The surface of the chaperone NapD from Alphaproteobacteria poses a mixed chemical problem. A helix, a short loop and a strand place hydrocarbon side chains, acidic groups and backbone amides close together, and a partner must repay each polar group for the water it displaces. The partner here is a 125-residue nanobody, numbered sequentially rather than by an antibody scheme. All structures and effects below are a structural model's predictions, plausible but unverified by measurement.

Target: MSISSLVMHVRPEAIDAVTVALGEFEGVELHAVTEDSRLVVTVDQPDNRKASDTLTRLQGLSGVLNASLIYNYFEPDTDAKEEGDDSL

Starting nanobody: EVQLVESGGGLVEAGGSLRLSCVASGLTRPLKSLAWFRQVPGQEREFVSHIRARDDRTYYADSVKGRFTISRDNAKNAMYLQMNELKPDDTAVYYCAAAYVRISAVASPTLYTFWGQGTQVTVSS

Mutated positions always belong to the nanobody. Each design is compared with the parent sequence, the best one up to that point.

## Design 1: positions 102, 104 and 114

R102→M, S104→E and F114→M all fall in CDR3. R102 and S104 lie against target E29 and pair their backbones with target L30; S104 also hydrogen-bonds to target H31. F114 grazes target V20. The predicted effect is strongly unfavorable. No reliable binding geometry emerges. A carboxylate beside E29 may be repelled, though the three mutations cannot be separated.

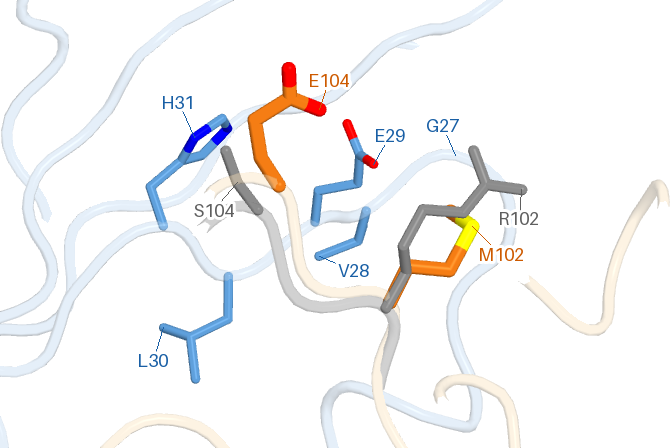
S104→E and R102→M near target E29, L30 and H31, with old side chains gray, new ones orange and target residues blue. Only one of the repeated predictions is pictured each time, with dashes for its possible hydrogen bonds; the text counts only contacts that most of the models share.

## Design 2: positions 32, 100 and 102

K32→G, Y100→Q and R102→G alter residues that respectively hydrogen-bond to the backbone of target G23, rest on V20 and pair with L30. The modelled effect on binding is a large loss, and the nanobody's placement becomes uncertain. Glycines may loosen the loops, while glutamine offers valine a poorer nonpolar partner.

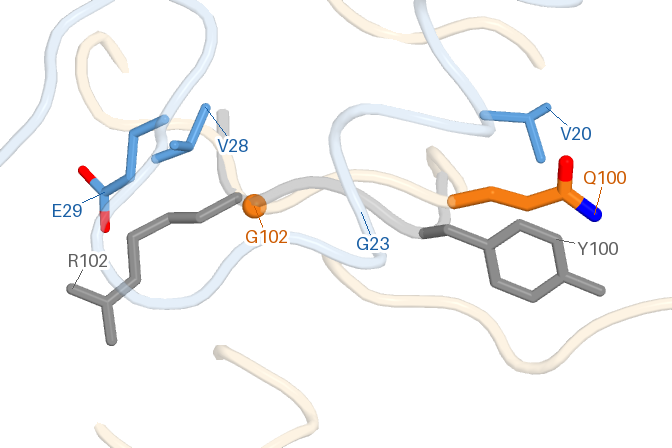
R102→G and Y100→Q near target V20, G23 and E29.

## Design 3: positions 29 and 54

R29→N removes a CDR1 salt bridge with target E24, and R54→W changes a CDR2 residue with no lasting contact. The computed complex seems more tightly bound, and this becomes the parent sequence. N29 only brushes E24, and W54 has no steady partner. Nanobody S104 gives up its backbone pairing with target L30 and hydrogen-bonds to E29 instead. These contacts do not explain the gain, but the E24 salt bridge appears dispensable.

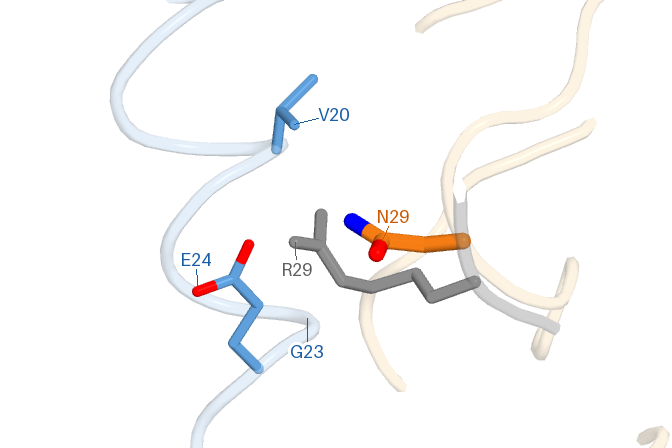
R29→N beside target V20, G23 and E24.

## Design 4: positions 100 to 102

Y100→L, V101→D and R102→K replace consecutive residues: Y100 covers target V20, V101 sits against L22 and L30, and R102 runs along the strand. The predicted interaction suffers badly, with no dependable docking. Aspartate is the likeliest culprit, since a charge between leucines loses hydration without gaining a partner.

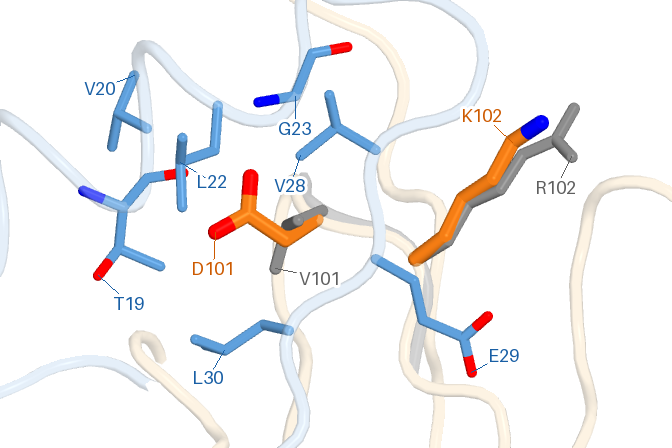
V101→D and R102→K overlaid near target L22, E29 and L30.

## Design 5: positions 29 and 113

N29→E changes a residue lightly touching target E24, and T113→K one that rests on target D16. The expectation is much weaker binding. The model settles on no clear arrangement. Although lysine could complement D16, glutamate near E24 may introduce repulsion.

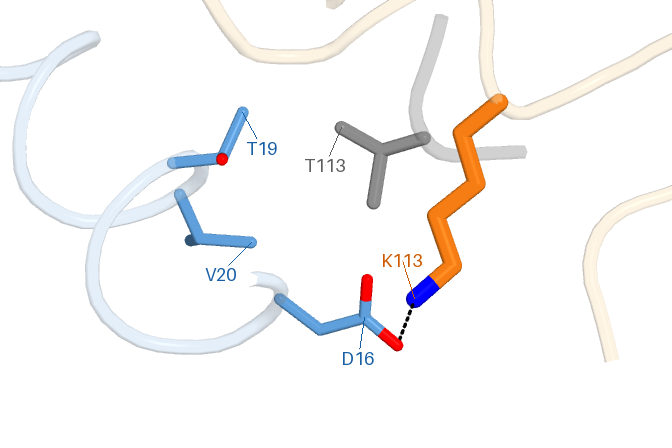
T113→K near target D16, T19 and V20.

## Design 6: positions 101, 104 and 111

V101→Y, S104→T and L111→K affect the valine against target L22 and L30, the serine bonded to E29, and the leucine lying over L30, H31 and A32. Computed binding decreases sharply, and no trustworthy complex forms. Tyrosine may be too large for the valine's place, and lysine brings charge to a largely nonpolar contact.

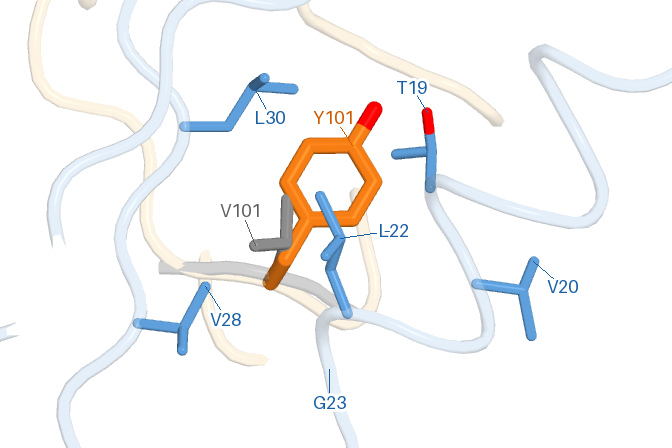
V101→Y overlaid near target T19, L22, G23 and L30.

## Design 7: positions 100, 104 and 111

Y100→F, S104→I and L111→V modify the contacts with target V20, E29 and L30 to A32, respectively. The prediction is unfavorable, and the binding mode is unresolved. Isoleucine lacks serine's hydroxyl, and valine has less reach than leucine; either could outweigh the added hydrophobicity.

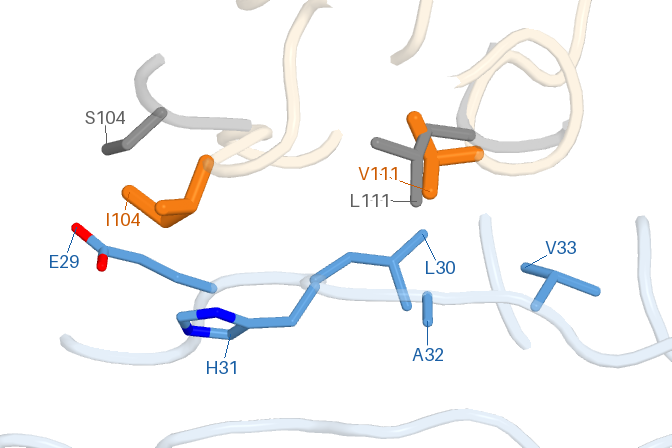
L111→V and S104→I along target E29 to V33.

## Design 8: positions 103, 104 and 111

I103→F enlarges a residue that skims target E29 and L30. It comes with S104→N, at the hydrogen bond to E29, and L111→V, over L30 to A32. The modelled effect is very unfavorable for binding, leaving no credible orientation. Larger side chains may crowd the strand while the shorter valine leaves it less well covered.

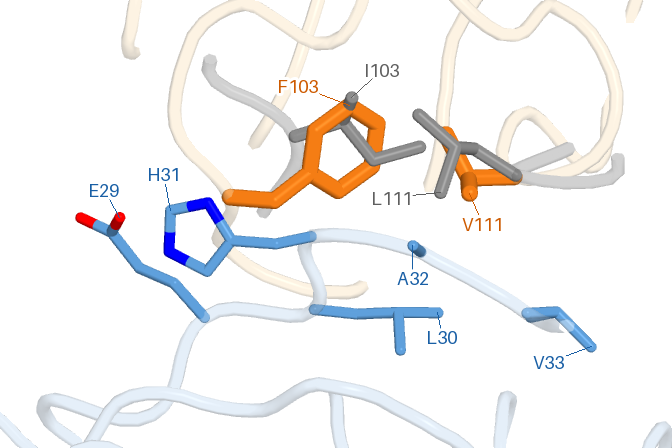
L111→V and I103→F along target E29 to V33.

## Design 9: positions 29, 32 and 102

N29→F, K32→L and R102→S replace a light touch on target E24, a hydrogen bond to the G23 backbone and a side chain lying on E29. The predicted complex seems far more loosely bound, with no well-defined geometry. The hydrophobic CDR1 residues may suit the polar end of the helix poorly; leucine's side chain cannot donate a hydrogen bond.

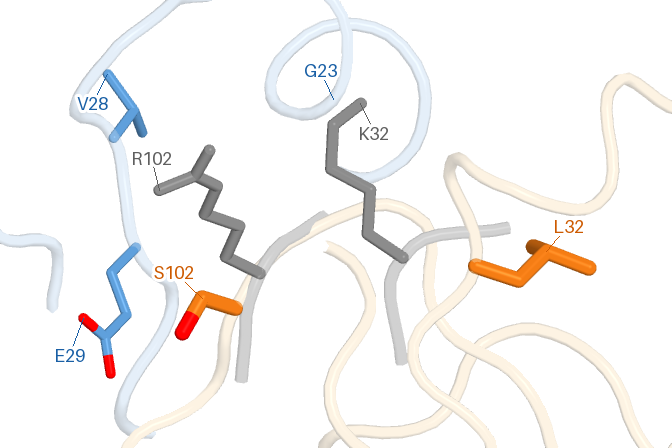
R102→S and K32→L overlaid near target G23, V28 and E29.

## Design 10: positions 32, 54 and 105

K32→Q changes the donor to target G23, while W54→R and A105→S change residues without stable contacts. The modelled interaction benefits, and all three pass into the parent sequence.

Q32 only grazes G23, but the restored R54 forms a salt bridge with target E26, and S105 hydrogen-bonds to both the backbone and side chain of H31. Elsewhere in the nanobody, R52 pairs with target E29, V101 reaches T19, R102 bonds to the F25 backbone, and S104 again pairs with L30, while T113 leaves D16. Better charge complementarity and added hydrogen bonding probably contribute, though no single mutation can be credited.

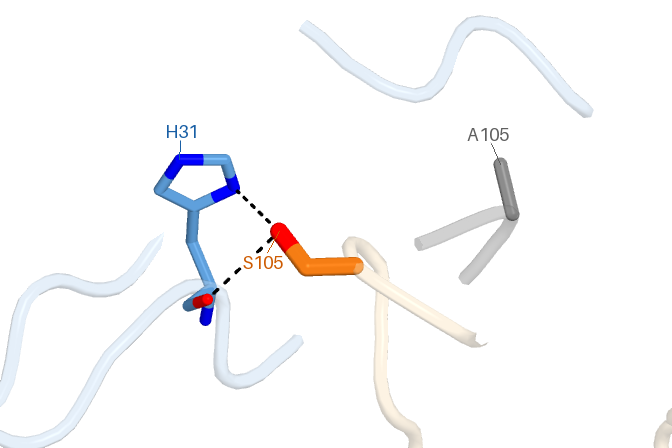
A105→S overlaid beside target H31.

## Design 11: positions 52, 57 and 104

R52→L removes the salt bridge to target E29, R57→Y changes a noncontacting residue, and S104→P replaces the serine bonded to L30 and H31. The forecast is greatly weakened binding. L52 and Y57 find no steady partners. P104 touches E29 and H31 without hydrogen bonding, as expected of a residue with neither amide hydrogen nor hydroxyl. Nanobody R102 gains a salt bridge to E29, but it and S105 lose bonds to the target backbone. A frayed strand pairing probably outweighs that new ion pair.

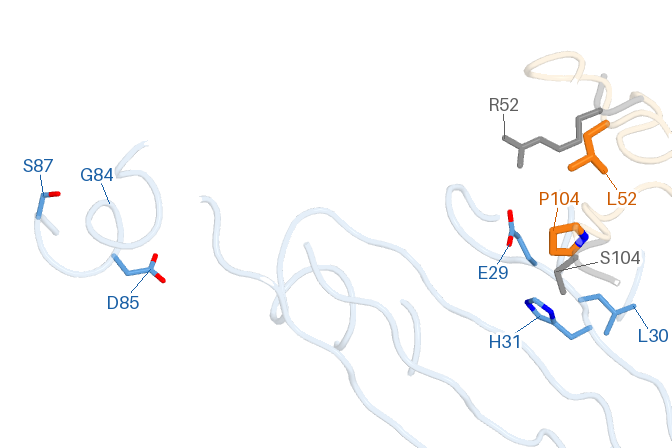
S104→P and R52→L near target E29, L30 and H31.

## Design 12: positions 57, 103 and 104

R57→H alters a residue away from the target, I103→V one barely reaching target L30, and S104→T the partner of L30 and H31. Predicted binding falls steeply. H57 and V103 engage much as their predecessors do. T104 keeps the backbone pairing and the H31 bond but lacks serine's additional bond to L30. Nanobody R52 loses its bridge to E29, and S105 its bond to the H31 backbone. Threonine's extra methyl may disturb a closely fitted loop.

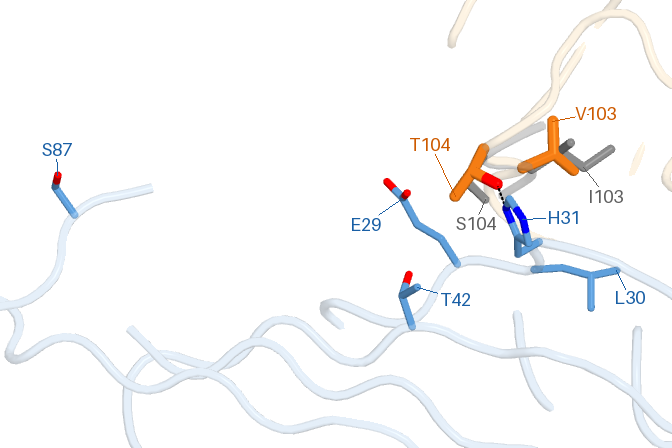
S104→T and I103→V near target E29, L30 and H31.

## Design 13: positions 29, 57 and 59

N29→E changes a residue at the fringe of target V20 and E24; R57→G and Y59→K change CDR2 residues without persistent contacts. The computed effect is unfavorable. G57 and K59 stay clear of the target, while the new glutamate lies close to E24. Repulsion between these carboxylates is a plausible cause, consistent with design 5.

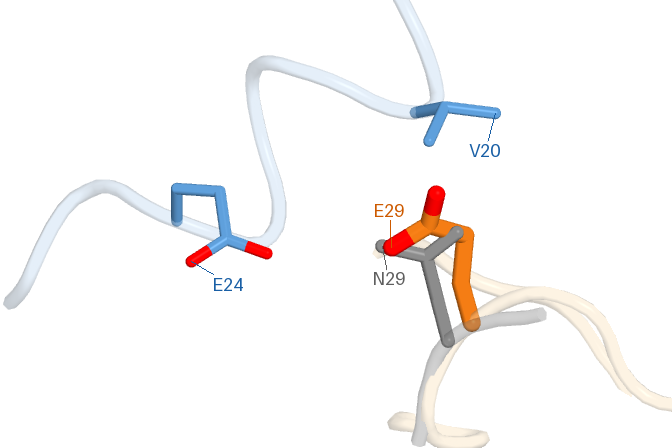
N29→E beside target V20 and E24.

## Design 14: positions 52, 57 and 104

R52→W, R57→K and S104→T replace the partner of target E29, a noncontacting arginine and the serine bonded to L30 and H31. The predicted result is strongly unfavorable for binding, and no convincing placement remains. Tryptophan cannot offset the charge of E29, and threonine may again fit poorly.

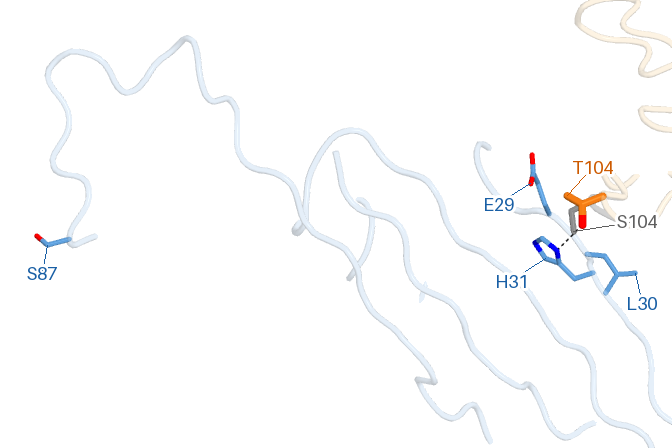
S104→T near target E29, L30 and H31.

## Design 15: positions 32, 52 and 102

Q32→S shortens a residue grazing target G23, and R52→N neutralizes the partner of E29. R102→M replaces a side chain that now bonds to the backbone of target F25 and V28. The modelled complex seems much looser, its geometry undetermined. Removing both arginines from this acidic region may leave E29 uncompensated.

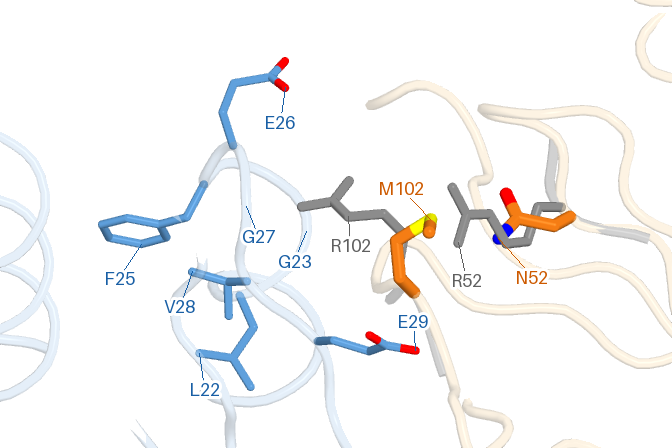
R102→M and R52→N near target F25, V28 and E29.

## Design 16: positions 59, 100 and 111

Y59→H changes a noncontacting residue, Y100→F the ring on target V20, and L111→Q the cover over L30 to A32. The computed interaction suffers severely, with no reliable bound arrangement. A polar amide probably replaces leucine's packing poorly, although loss of the tyrosine hydroxyl at 100 may also matter.

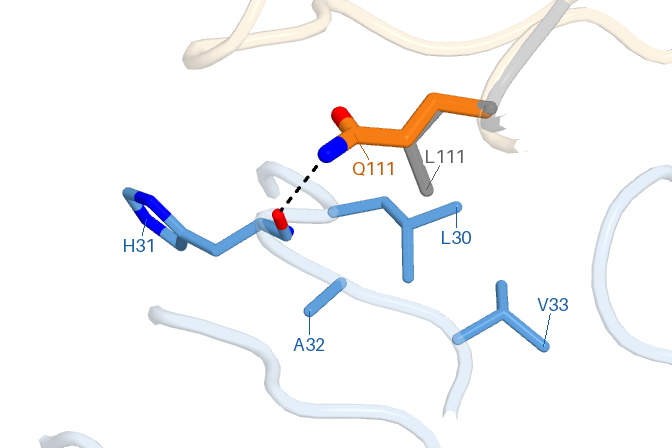
L111→Q beside target L30 to V33.

## Design 17: positions 53, 102 and 114

A53→G and F114→M change residues that now lack steady contacts. R102→T replaces the arginine that bonds to target F25 and V28, lies on E29 and pairs with L30. The expectation is stronger binding, and this becomes the parent sequence.

G53 and M114 remain without steady partners. T102 gives up the bonds to F25 and V28 but retains the E29 contact and L30 pairing. Nanobody R54 trades its salt bridge for packing on E26 and a hydrogen bond to the G23 backbone; V101 also reaches G23, while S105 keeps only its backbone bond to H31. Threonine's preference for extended backbones may help, unlike the earlier replacements at 102, and glycine may let R54 shift. Neither effect is isolated.

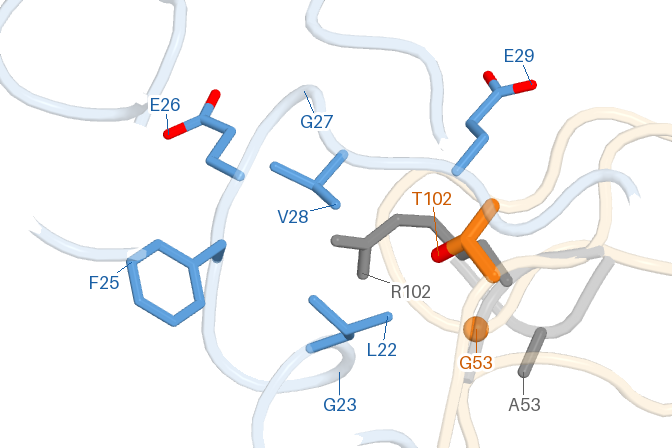
R102→T and A53→G near target G23, E26 and E29.

## Design 18: positions 54, 104 and 105

R54→K, S104→P and S105→T change the residues hydrogen-bonded to target G23, to L30 and H31, and to the H31 backbone, respectively. Predicted binding drops greatly, and the model cannot place the nanobody with confidence. Proline probably interrupts the strand pairing, as in design 11, though the other mutations may contribute.

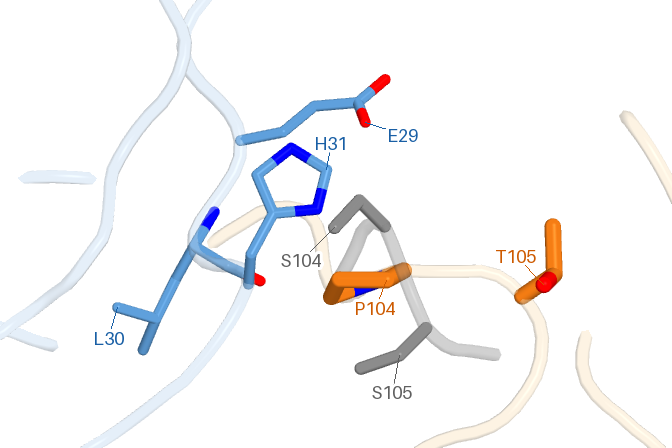
S104→P and S105→T along target E29, L30 and H31.

## What the site favors

Design 17 is the best overall, with a confidently modelled interface and predicted binding far better than the start. It carries R29→N, K32→Q, A53→G, R102→T, A105→S and F114→M.

Final nanobody: EVQLVESGGGLVEAGGSLRLSCVASGLTNPLQSLAWFRQVPGQEREFVSHIRGRDDRTYYADSVKGRFTISRDNAKNAMYLQMNELKPDDTAVYYCAAAYVTISSVASPTLYTMWGQGTQVTVSS

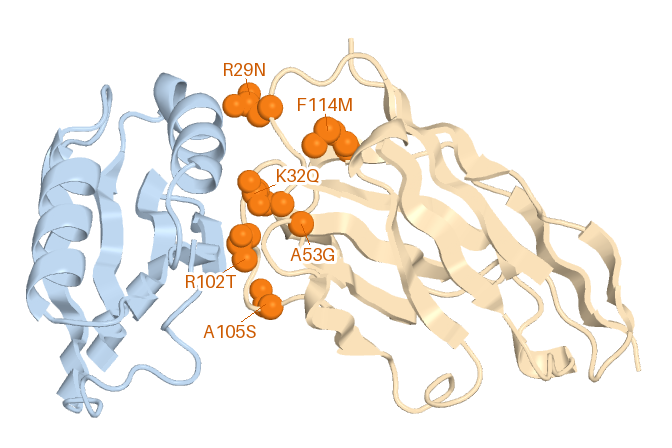
The final complex, with the target pale blue, the nanobody pale orange and side chains that differ from the start as orange spheres.

The predictions favor a CDR3 that pairs with the target strand. Nanobody T102 and S104 make backbone hydrogen bonds with L30, and small hydroxyl side chains at 104 and 105 serve H31. Every design replacing S104 fares worse, even with threonine. Nonpolar packing surrounds this pairing: Y100 on target V20, compact V101 among T19, L22, G23 and L30, and L111 over L30 to A32.

At the rim, the model favors arginines at nanobody 52 and 54, for target E29 and for G23 and E26, and neutral amides at 29 and 32, which finally hydrogen-bond to E24 and G23. It disfavors acids near the target's glutamates, proline or bulk at 104, charge at 101 or 111, and a shorter or polar residue at 111. Because the mutations always come in groups, each of these preferences remains an inference.